Q: The target is a RAMA domain-containing protein from Pseudonocardiaceae: MNQLDLADSDYDRVMLLARAWQVSGGEAVRRLLDHFVREVGTPAAGQEPADDGVPIYADYGGERVEARYHKATKRVDITSGVLAGRSYKSPSGAAMGVVQALNPNVHNNRNGWSFWFIAENGEALQTIRP

The starting binder is a nanobody, numbered sequentially rather than by an antibody scheme: QVQLQESGGGLVQAGGSLRLSCAASGRTPIIYSMGWFRQAPGKEREFVAAIIRRSGITKYVDSVKGRFTISRDNSKNTVYLEMNSLKPEDTAVYYCGAAVGAGGGNYGANDFDYWGQGTQVTVSS

A model of the two together, with the target as the first chain:
């Protein structure tokens, strides 16, 4: 049997969910992990459409994050660093994801159209906003 | 965590001058830029001025150009706003902000990661 050390507040939150779902604590953790994997998405390596992926980047906290912006869908797929493989419905969603991951102690609300820059010319993503 | 402390606010007659300071402290991601915003009662927070830490490049809102000067002292992690020829419409709470990422061409409030508590500037007519 494996053990996991949790802070008291984290343990209580897991057990609250377990009670609400009428499952064991272990099953609650499994459901959370499955949901997280499904929410973050399957790695898209090699399946990426080659249609409208504009290479973009953001410099945040001394780190460069590379991504691709898809004009048809407005989706943003992160391609570098610890966030590689994450996909977001919008530039602002991706910006909030980056801020949440790299600087979790601040409010993560961002305007993605000014957060991201086009790799080809260095202009803000806003310049190709529909 | 970056902690920002403003100082230098107060009451001044129209035409007068004030100098605001904002000192950054704490354990930080690298700060890219610092700046000043202001908020008058019943209005949204407005960009005033910002300075890029490494290059010294500045930006101002049009209404303050020629009257306000932003500067920095990187050895003290401090930015200053020298406000001259003050007008009653400059009355507001002035907030210092710090950004750890390069923003777009506009310095919107949501491009800034950290904020001070604000300092009141009141310009009497």
């Amino acid at each position: 049997m494996n053990q996991l050390d949790l802070a008291d507040s984290d343990y209580d939150r897991v057990m609250l969910l377990a009670r609400a779902w009428q499952v064991s604590g272990g099953e609650a953790v499994r459901r959370l992990l499955d949901h997280f994997v499904r929410e973050v998405g399957t790695p898209a390596a090699g399946q990426e459409p080659a249609d409208d992926g504009v290479p973009i980047y953001a410099d945040y906290g001394g780190e460069r994050v590379e991504a691709r912006y898809h004009k048809a869908t407005k989706r943003v797929d992160i391609t570098s660093g610890v966030l590689a493989g994450r996909s977001y419905k919008s530039p602002s969603g991706a910006a909030m994801g980056v801020v949440q991951a790299l600087n979790p102690n601040v409010h993560n609300n961002r305007n993605g159209w000014s957060f991201w820059f086009i790799a080809e010319n260095g202009e803000a993503l806003q310049t190709i906003r529909p | 965590q970056v902690q920002l402390q403003e100082s230098g606010g107060g009451l001044v007659q129209a035409g007068g001058s004030l100098r605001l300071s904002c000192a950054a402290s704490g354990r930080t991601p690298i700060i890219y830029s610092m700046g000043w915003f202001r908020q008058a009662p019943g209005k949204e927070r407005e960009f005033v001025a910002a300075i890029i830490r490494r290059s010294g490049i500045t930006k101002y809102v049009d209404s303050v150009k020629g009257r306000f000067t932003i500067s920095r002292d990187n050895s003290k992690n401090t930015v200053y706003l020298e406000m001259n020829s003050l007008k009653p419409e400059d009355t507001a709470v002035y907030y210092c902000g710090a950004a750890v990422g390069a923003g777009g061409g506009n310095y919107g409030a949501n491009d800034f990661d950290y904020w001070g508590q604000g300092t009141q500037v009141t310009v009497s007519s």

Where do they meet?

A: Mainly the binder's CDR3 loop lies against the target's Asp59 to Gly61, Asn103 to Arg110, Ser114 and Phe117. All structures and binding effects here are model predictions, so experiments might show otherwise.

Q: What does the first round, N110W, do?

A: Predicted binding is unchanged. The binder's tryptophan rests against target Asn109 instead of Arg110, but keeps its backbone hydrogen bond to Arg110, which needs no particular side chain. Nearby, binder Gly104 loses its bond to target Ser114, which binder Asn106 now touches. The edit is dropped.

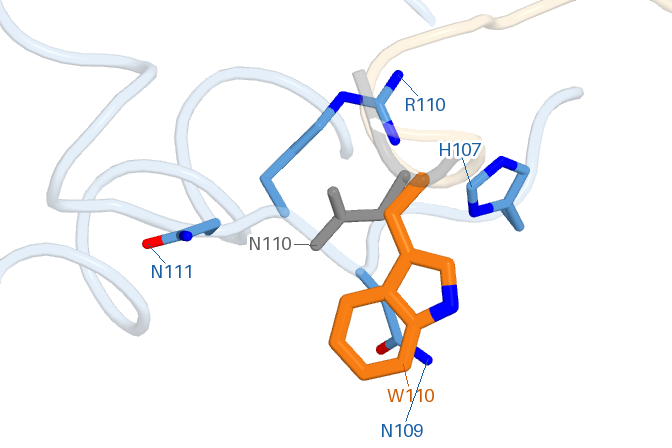
N110W near target Asn109 and Arg110, with the old side chain gray, the new one orange and target residues blue. Here and below, any dashes link polar atoms that lie close in one sampled model; some don't hold up in repeat predictions, and the text doesn't count them.

Q: And G101L+D113R?

A: A large predicted loss, with no reliable placement of the binder. Its Gly101 sits near target Asp59 to Gly61, where leucine may not fit. Its Asp113 hydrogen-bonds to target Tyr60 and forms a salt bridge with Arg110, which arginine would plausibly repel. Either edit could be responsible.

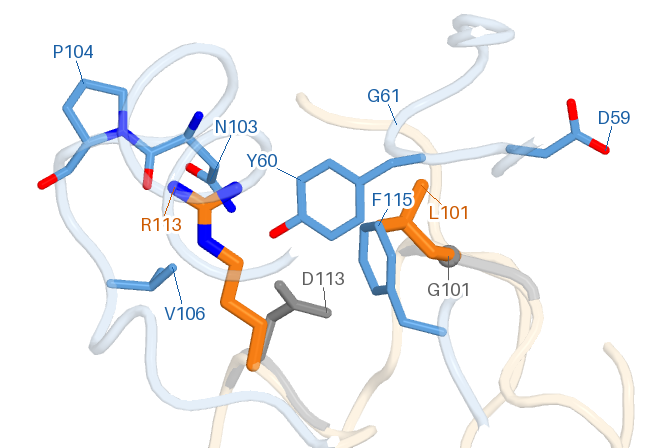
G101L+D113R laid onto the earlier pose, near target Asp59, Tyr60 and Gly61.

Q: What about G103M?

A: It is predicted to stabilize the complex greatly, giving the best design so far. The contacts don't explain why: the binder's methionine, like the glycine, only grazes target Ser114 and Phe117. Replacing a flexible glycine may steady the loop.

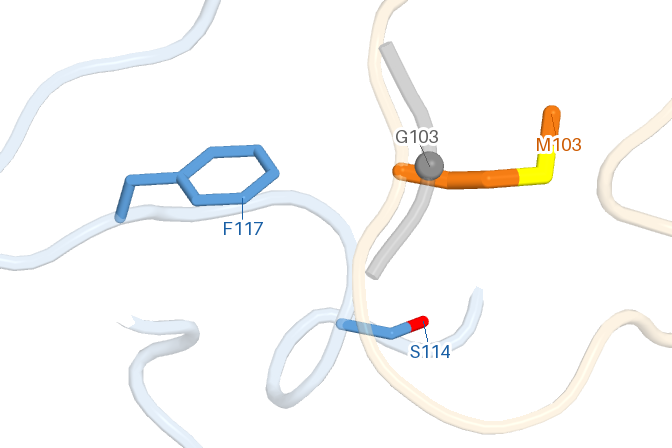
G103M beside target Ser114 and Phe117.

Q: How does Y32F, in CDR1, compare?

A: It is computed to be neutral and is left behind. Without its hydroxyl, the binder's ring loses contact with target Asp59, while binder Ile30 picks up target Gly61.

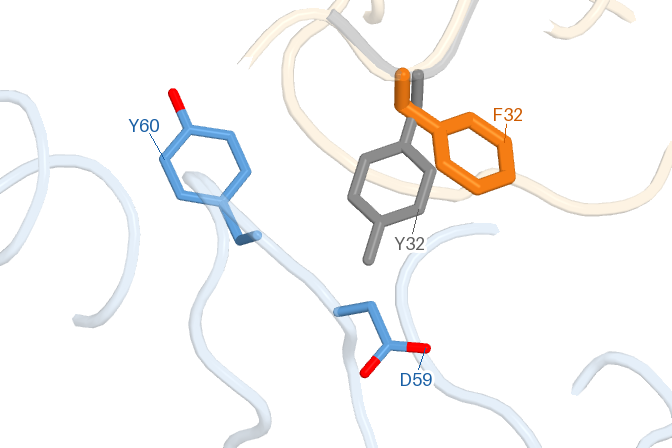
Y32F near target Asp59 and Tyr60.

Q: Y32V+G104T+G105A?

A: Together they are computed to be unfavorable. The binder's Thr104 leans on target Ser114 and Phe117 but lacks the glycine's backbone bond to Ser114, perhaps because a branched side chain shifts the loop. Its Val32 and Ala105 lose touch with target Asp59 and Gln126. New contacts with target His107 apparently don't compensate.

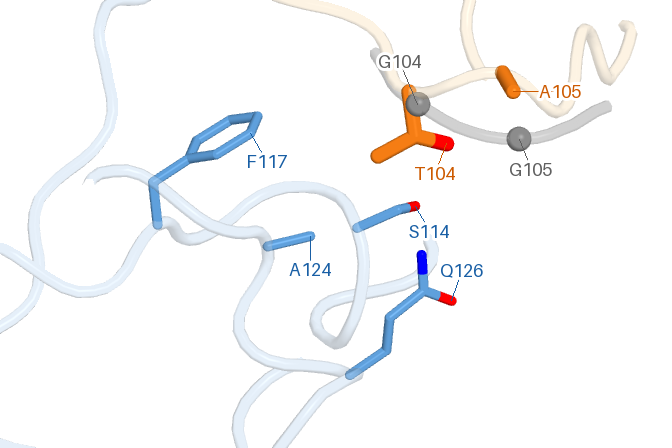
G104T and G105A near target Ser114, Phe117 and Gln126, with the old binder laid onto the new pose.

Q: What happens with G104Y+N110S?

A: The pair is predicted to destabilize the complex severely. The binder's Tyr104 lies against target Phe117 and Ala124, and the backbone bond to Ser114 again disappears. Its Ser110 still bonds to target Arg110 but no longer to His107. Bulk at 104 is a plausible cause, though not isolated.

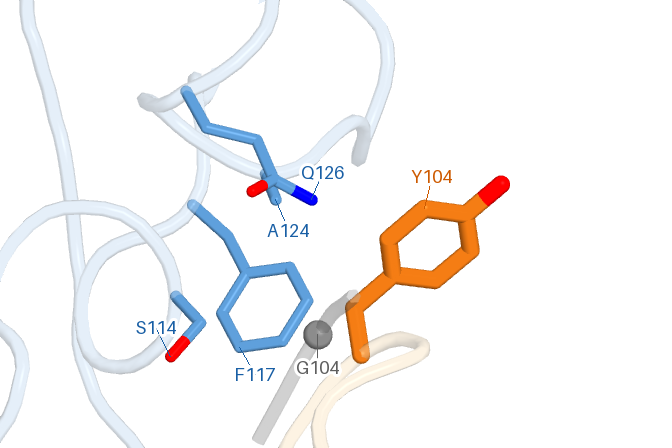
G104Y near target Ser114, Phe117 and Ala124.

Q: And I30N+V100F+G104A?

A: There is no predicted change, so none is kept. The binder's small Ala104 preserves the bond to target Ser114 and touches Phe117. Its Phe100 retains valine's contacts with target Tyr60 and Gly61 and reaches Asn103, while its residue 30 shifts from target Gly62 to Gly61.

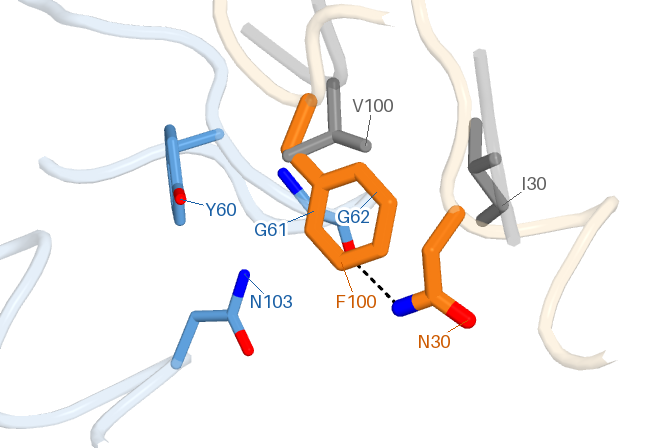
V100F and I30N near target Tyr60, Gly61, Gly62 and Asn103.

Q: Where does M103S+N110H+D113S lead?

A: To a large predicted loss, and the model cannot settle on a pose. The binder gives up both the helpful Met103 and Asp113's charge pairing with target Arg110. Either could be costly, and histidine's share is unknown.

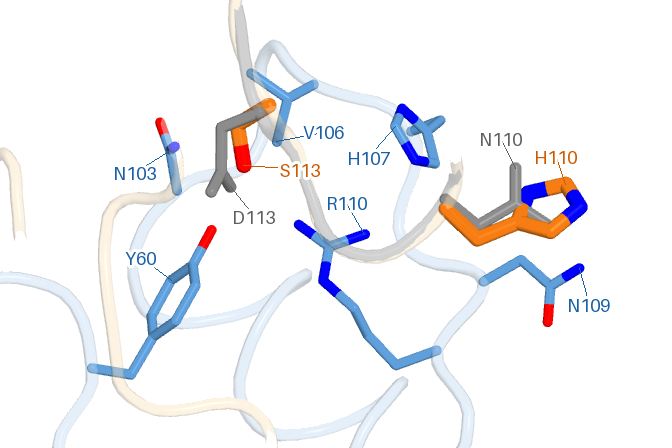
D113S and N110H laid onto the earlier pose, near target Tyr60, His107 and Arg110.

Q: Does G105N matter?

A: Its computed effect is negligible, and the glycine stays. The new asparagine loses a glancing contact with target Gln126, while binder Asn106 and Asp111 gain hydrogen bonds to target Gln126 and Asn111. Extra bonds need not mean tighter predicted binding.

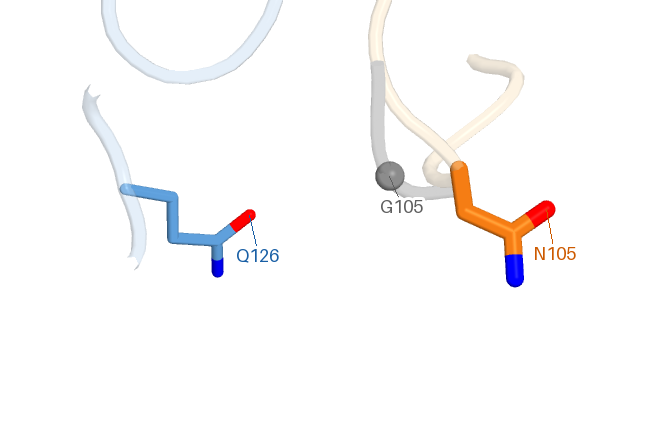
G105N near target Gln126.

Q: What about V100L+A102G+G104S?

A: This combination is predicted to destabilize the complex. The binder's Leu100 and Ser104 keep their predecessors' contacts. Its Gly102, however, loses alanine's backbone bond to target Asp59 and its packing against Phe117, making that edit the likeliest cause.

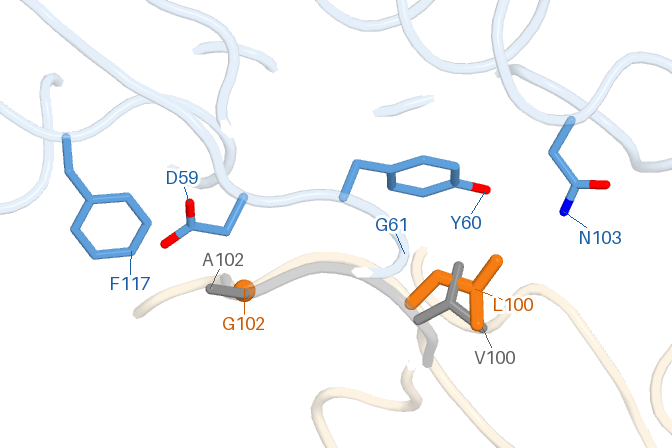
V100L and A102G near target Asp59, Tyr60, Gly61 and Phe117.

Q: And Y32R?

A: Neither a gain nor a loss is predicted, so tyrosine remains. The binder's arginine could pair with target Asp59, yet only brushes it.

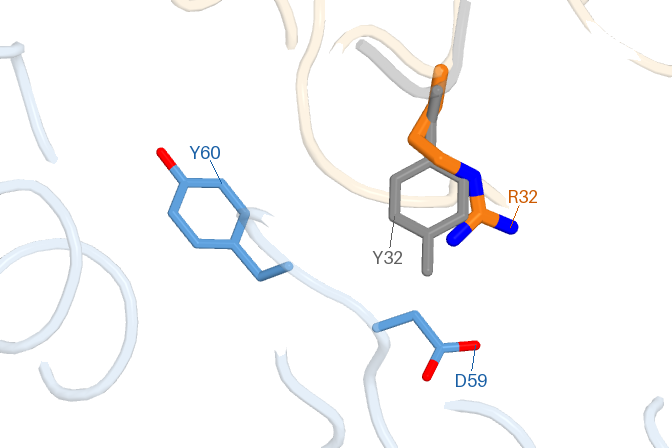
Y32R near target Asp59 and Tyr60.

Q: How does I30N+A102R fare?

A: It brings a predicted gain and becomes the best design so far. The binder's Arg102 keeps alanine's contacts with target Asp59 and Phe117, and adds hydrogen bonds to Tyr57 and the Gly122 backbone. That reach seems to outweigh the like charge of target Arg64 nearby. Binder Asn30 only skims target Gly61 and Gly62, so arginine probably contributes more, though it is never tried alone.

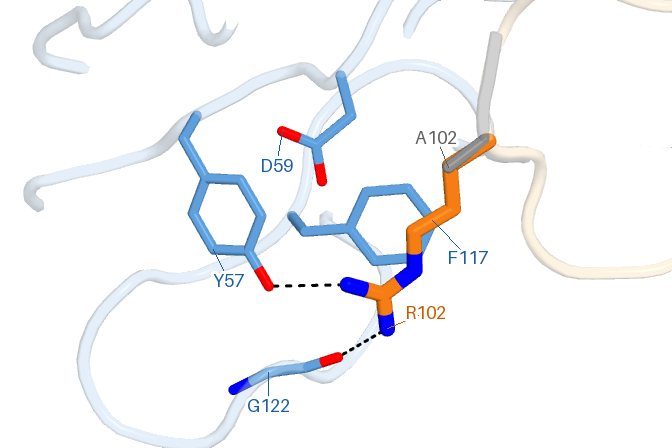
A102R among target Tyr57, Asp59, Phe117 and Gly122.

Q: What does I57R+G104A do?

A: The pair is computed to be neutral and is set aside. Binder position 57, in CDR2, has no lasting target contact either way. Binder Ala104 again keeps the bond to target Ser114 and touches Phe117.

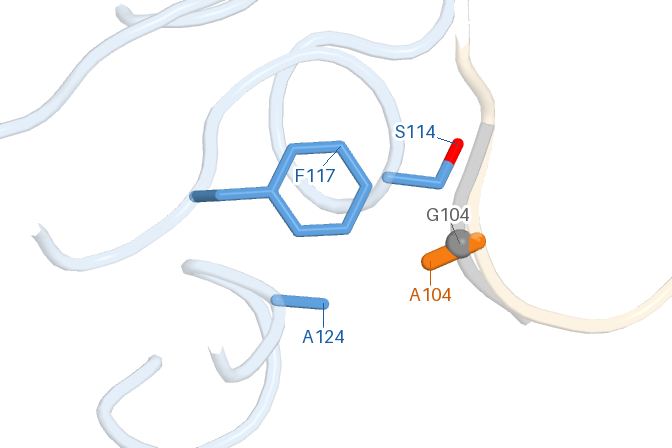
G104A near target Ser114, Phe117 and Ala124.

Q: And G104A alone?

A: Predicted binding holds level, so glycine stays. The added methyl group fits against target Ser114 and Phe117 without evident benefit.

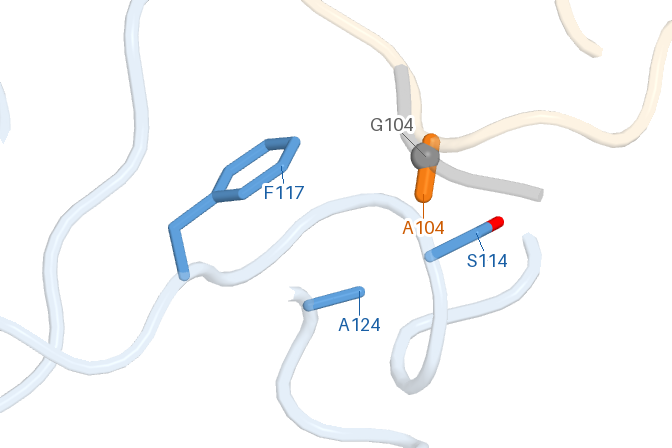
G104A on its own, beside target Ser114 and Phe117.

Q: R27L+S55D+V100F?

A: These are computed to be favorable, making this the best design so far. The binder's Phe100 again extends to target Asn103, and its Arg102 gains a salt bridge with target Asp59. Binder positions 27 and 55 stay clear of the target, though their charge changes could act at a distance. V100F appeared earlier in a neutral combination, so the credit is uncertain.

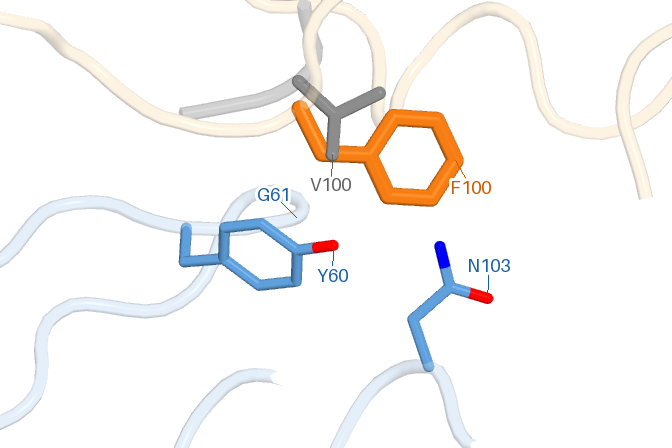
V100F against target Tyr60, Gly61 and Asn103.

Q: What comes of N30T+R102Y+Y114L?

A: A large predicted loss, without a dependable pose. Tyrosine cannot reproduce binder Arg102's salt bridge with target Asp59, and leucine lacks the hydroxyl with which binder Tyr114 presumably bonds to target Asn103. These effects cannot be separated from each other or from N30T.

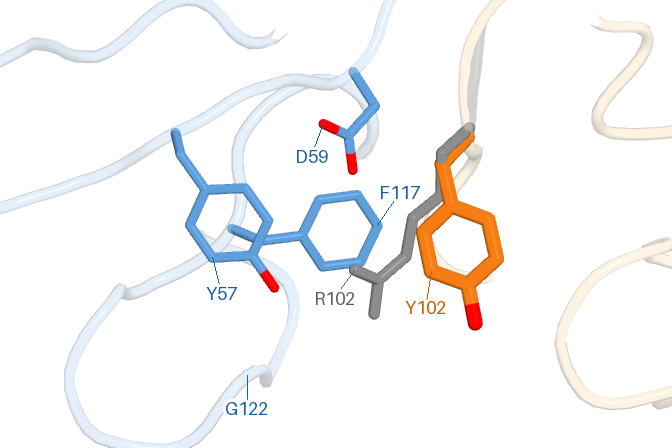
R102Y near target Tyr57, Asp59, Phe117 and Gly122.

Q: Which design is best overall?

A: The one carrying R27L+I30N+S55D+V100F+A102R+G103M, a large predicted gain over the start with a confidently modelled interface: QVQLQESGGGLVQAGGSLRLSCAASGLTPNIYSMGWFRQAPGKEREFVAAIIRRDGITKYVDSVKGRFTISRDNSKNTVYLEMNSLKPEDTAVYYCGAAFGRMGGNYGANDFDYWGQGTQVTVSS

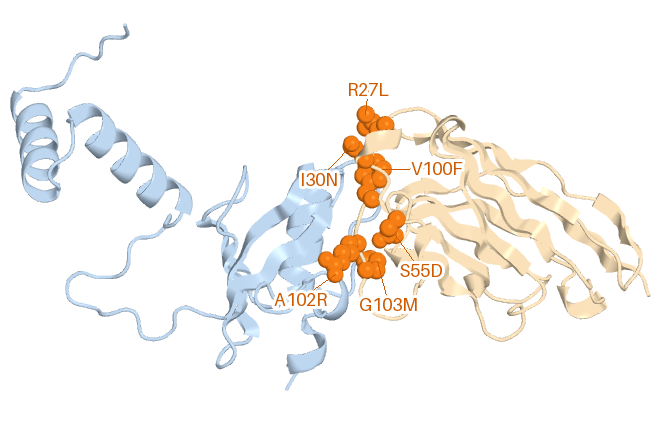
The final complex, with the target pale blue, the binder pale orange and side chains that differ from the start as orange spheres.

Q: What does this target want from a binder?

A: The predictions favor a CDR3 whose backbone bonds to target Asp59, Gly61, Arg110 and Ser114. On the binder, they favor a hydrophobic residue at 100 against target Tyr60, arginine at 102 reaching target Tyr57, Asp59 and Gly122, and methionine at 103, the only lone edit with a predicted gain. Binder Asp113 opposite target Arg110, and binder Tyr114 beside target Asn103 and Val106, look worth keeping. Binder position 104 suits glycine or alanine, while 32 appears tolerant.

On the evidence of combined edits only, they disfavor branched or bulky residues at binder position 104, leucine at 101, glycine or tyrosine at 102, and removing the negative charge at 113.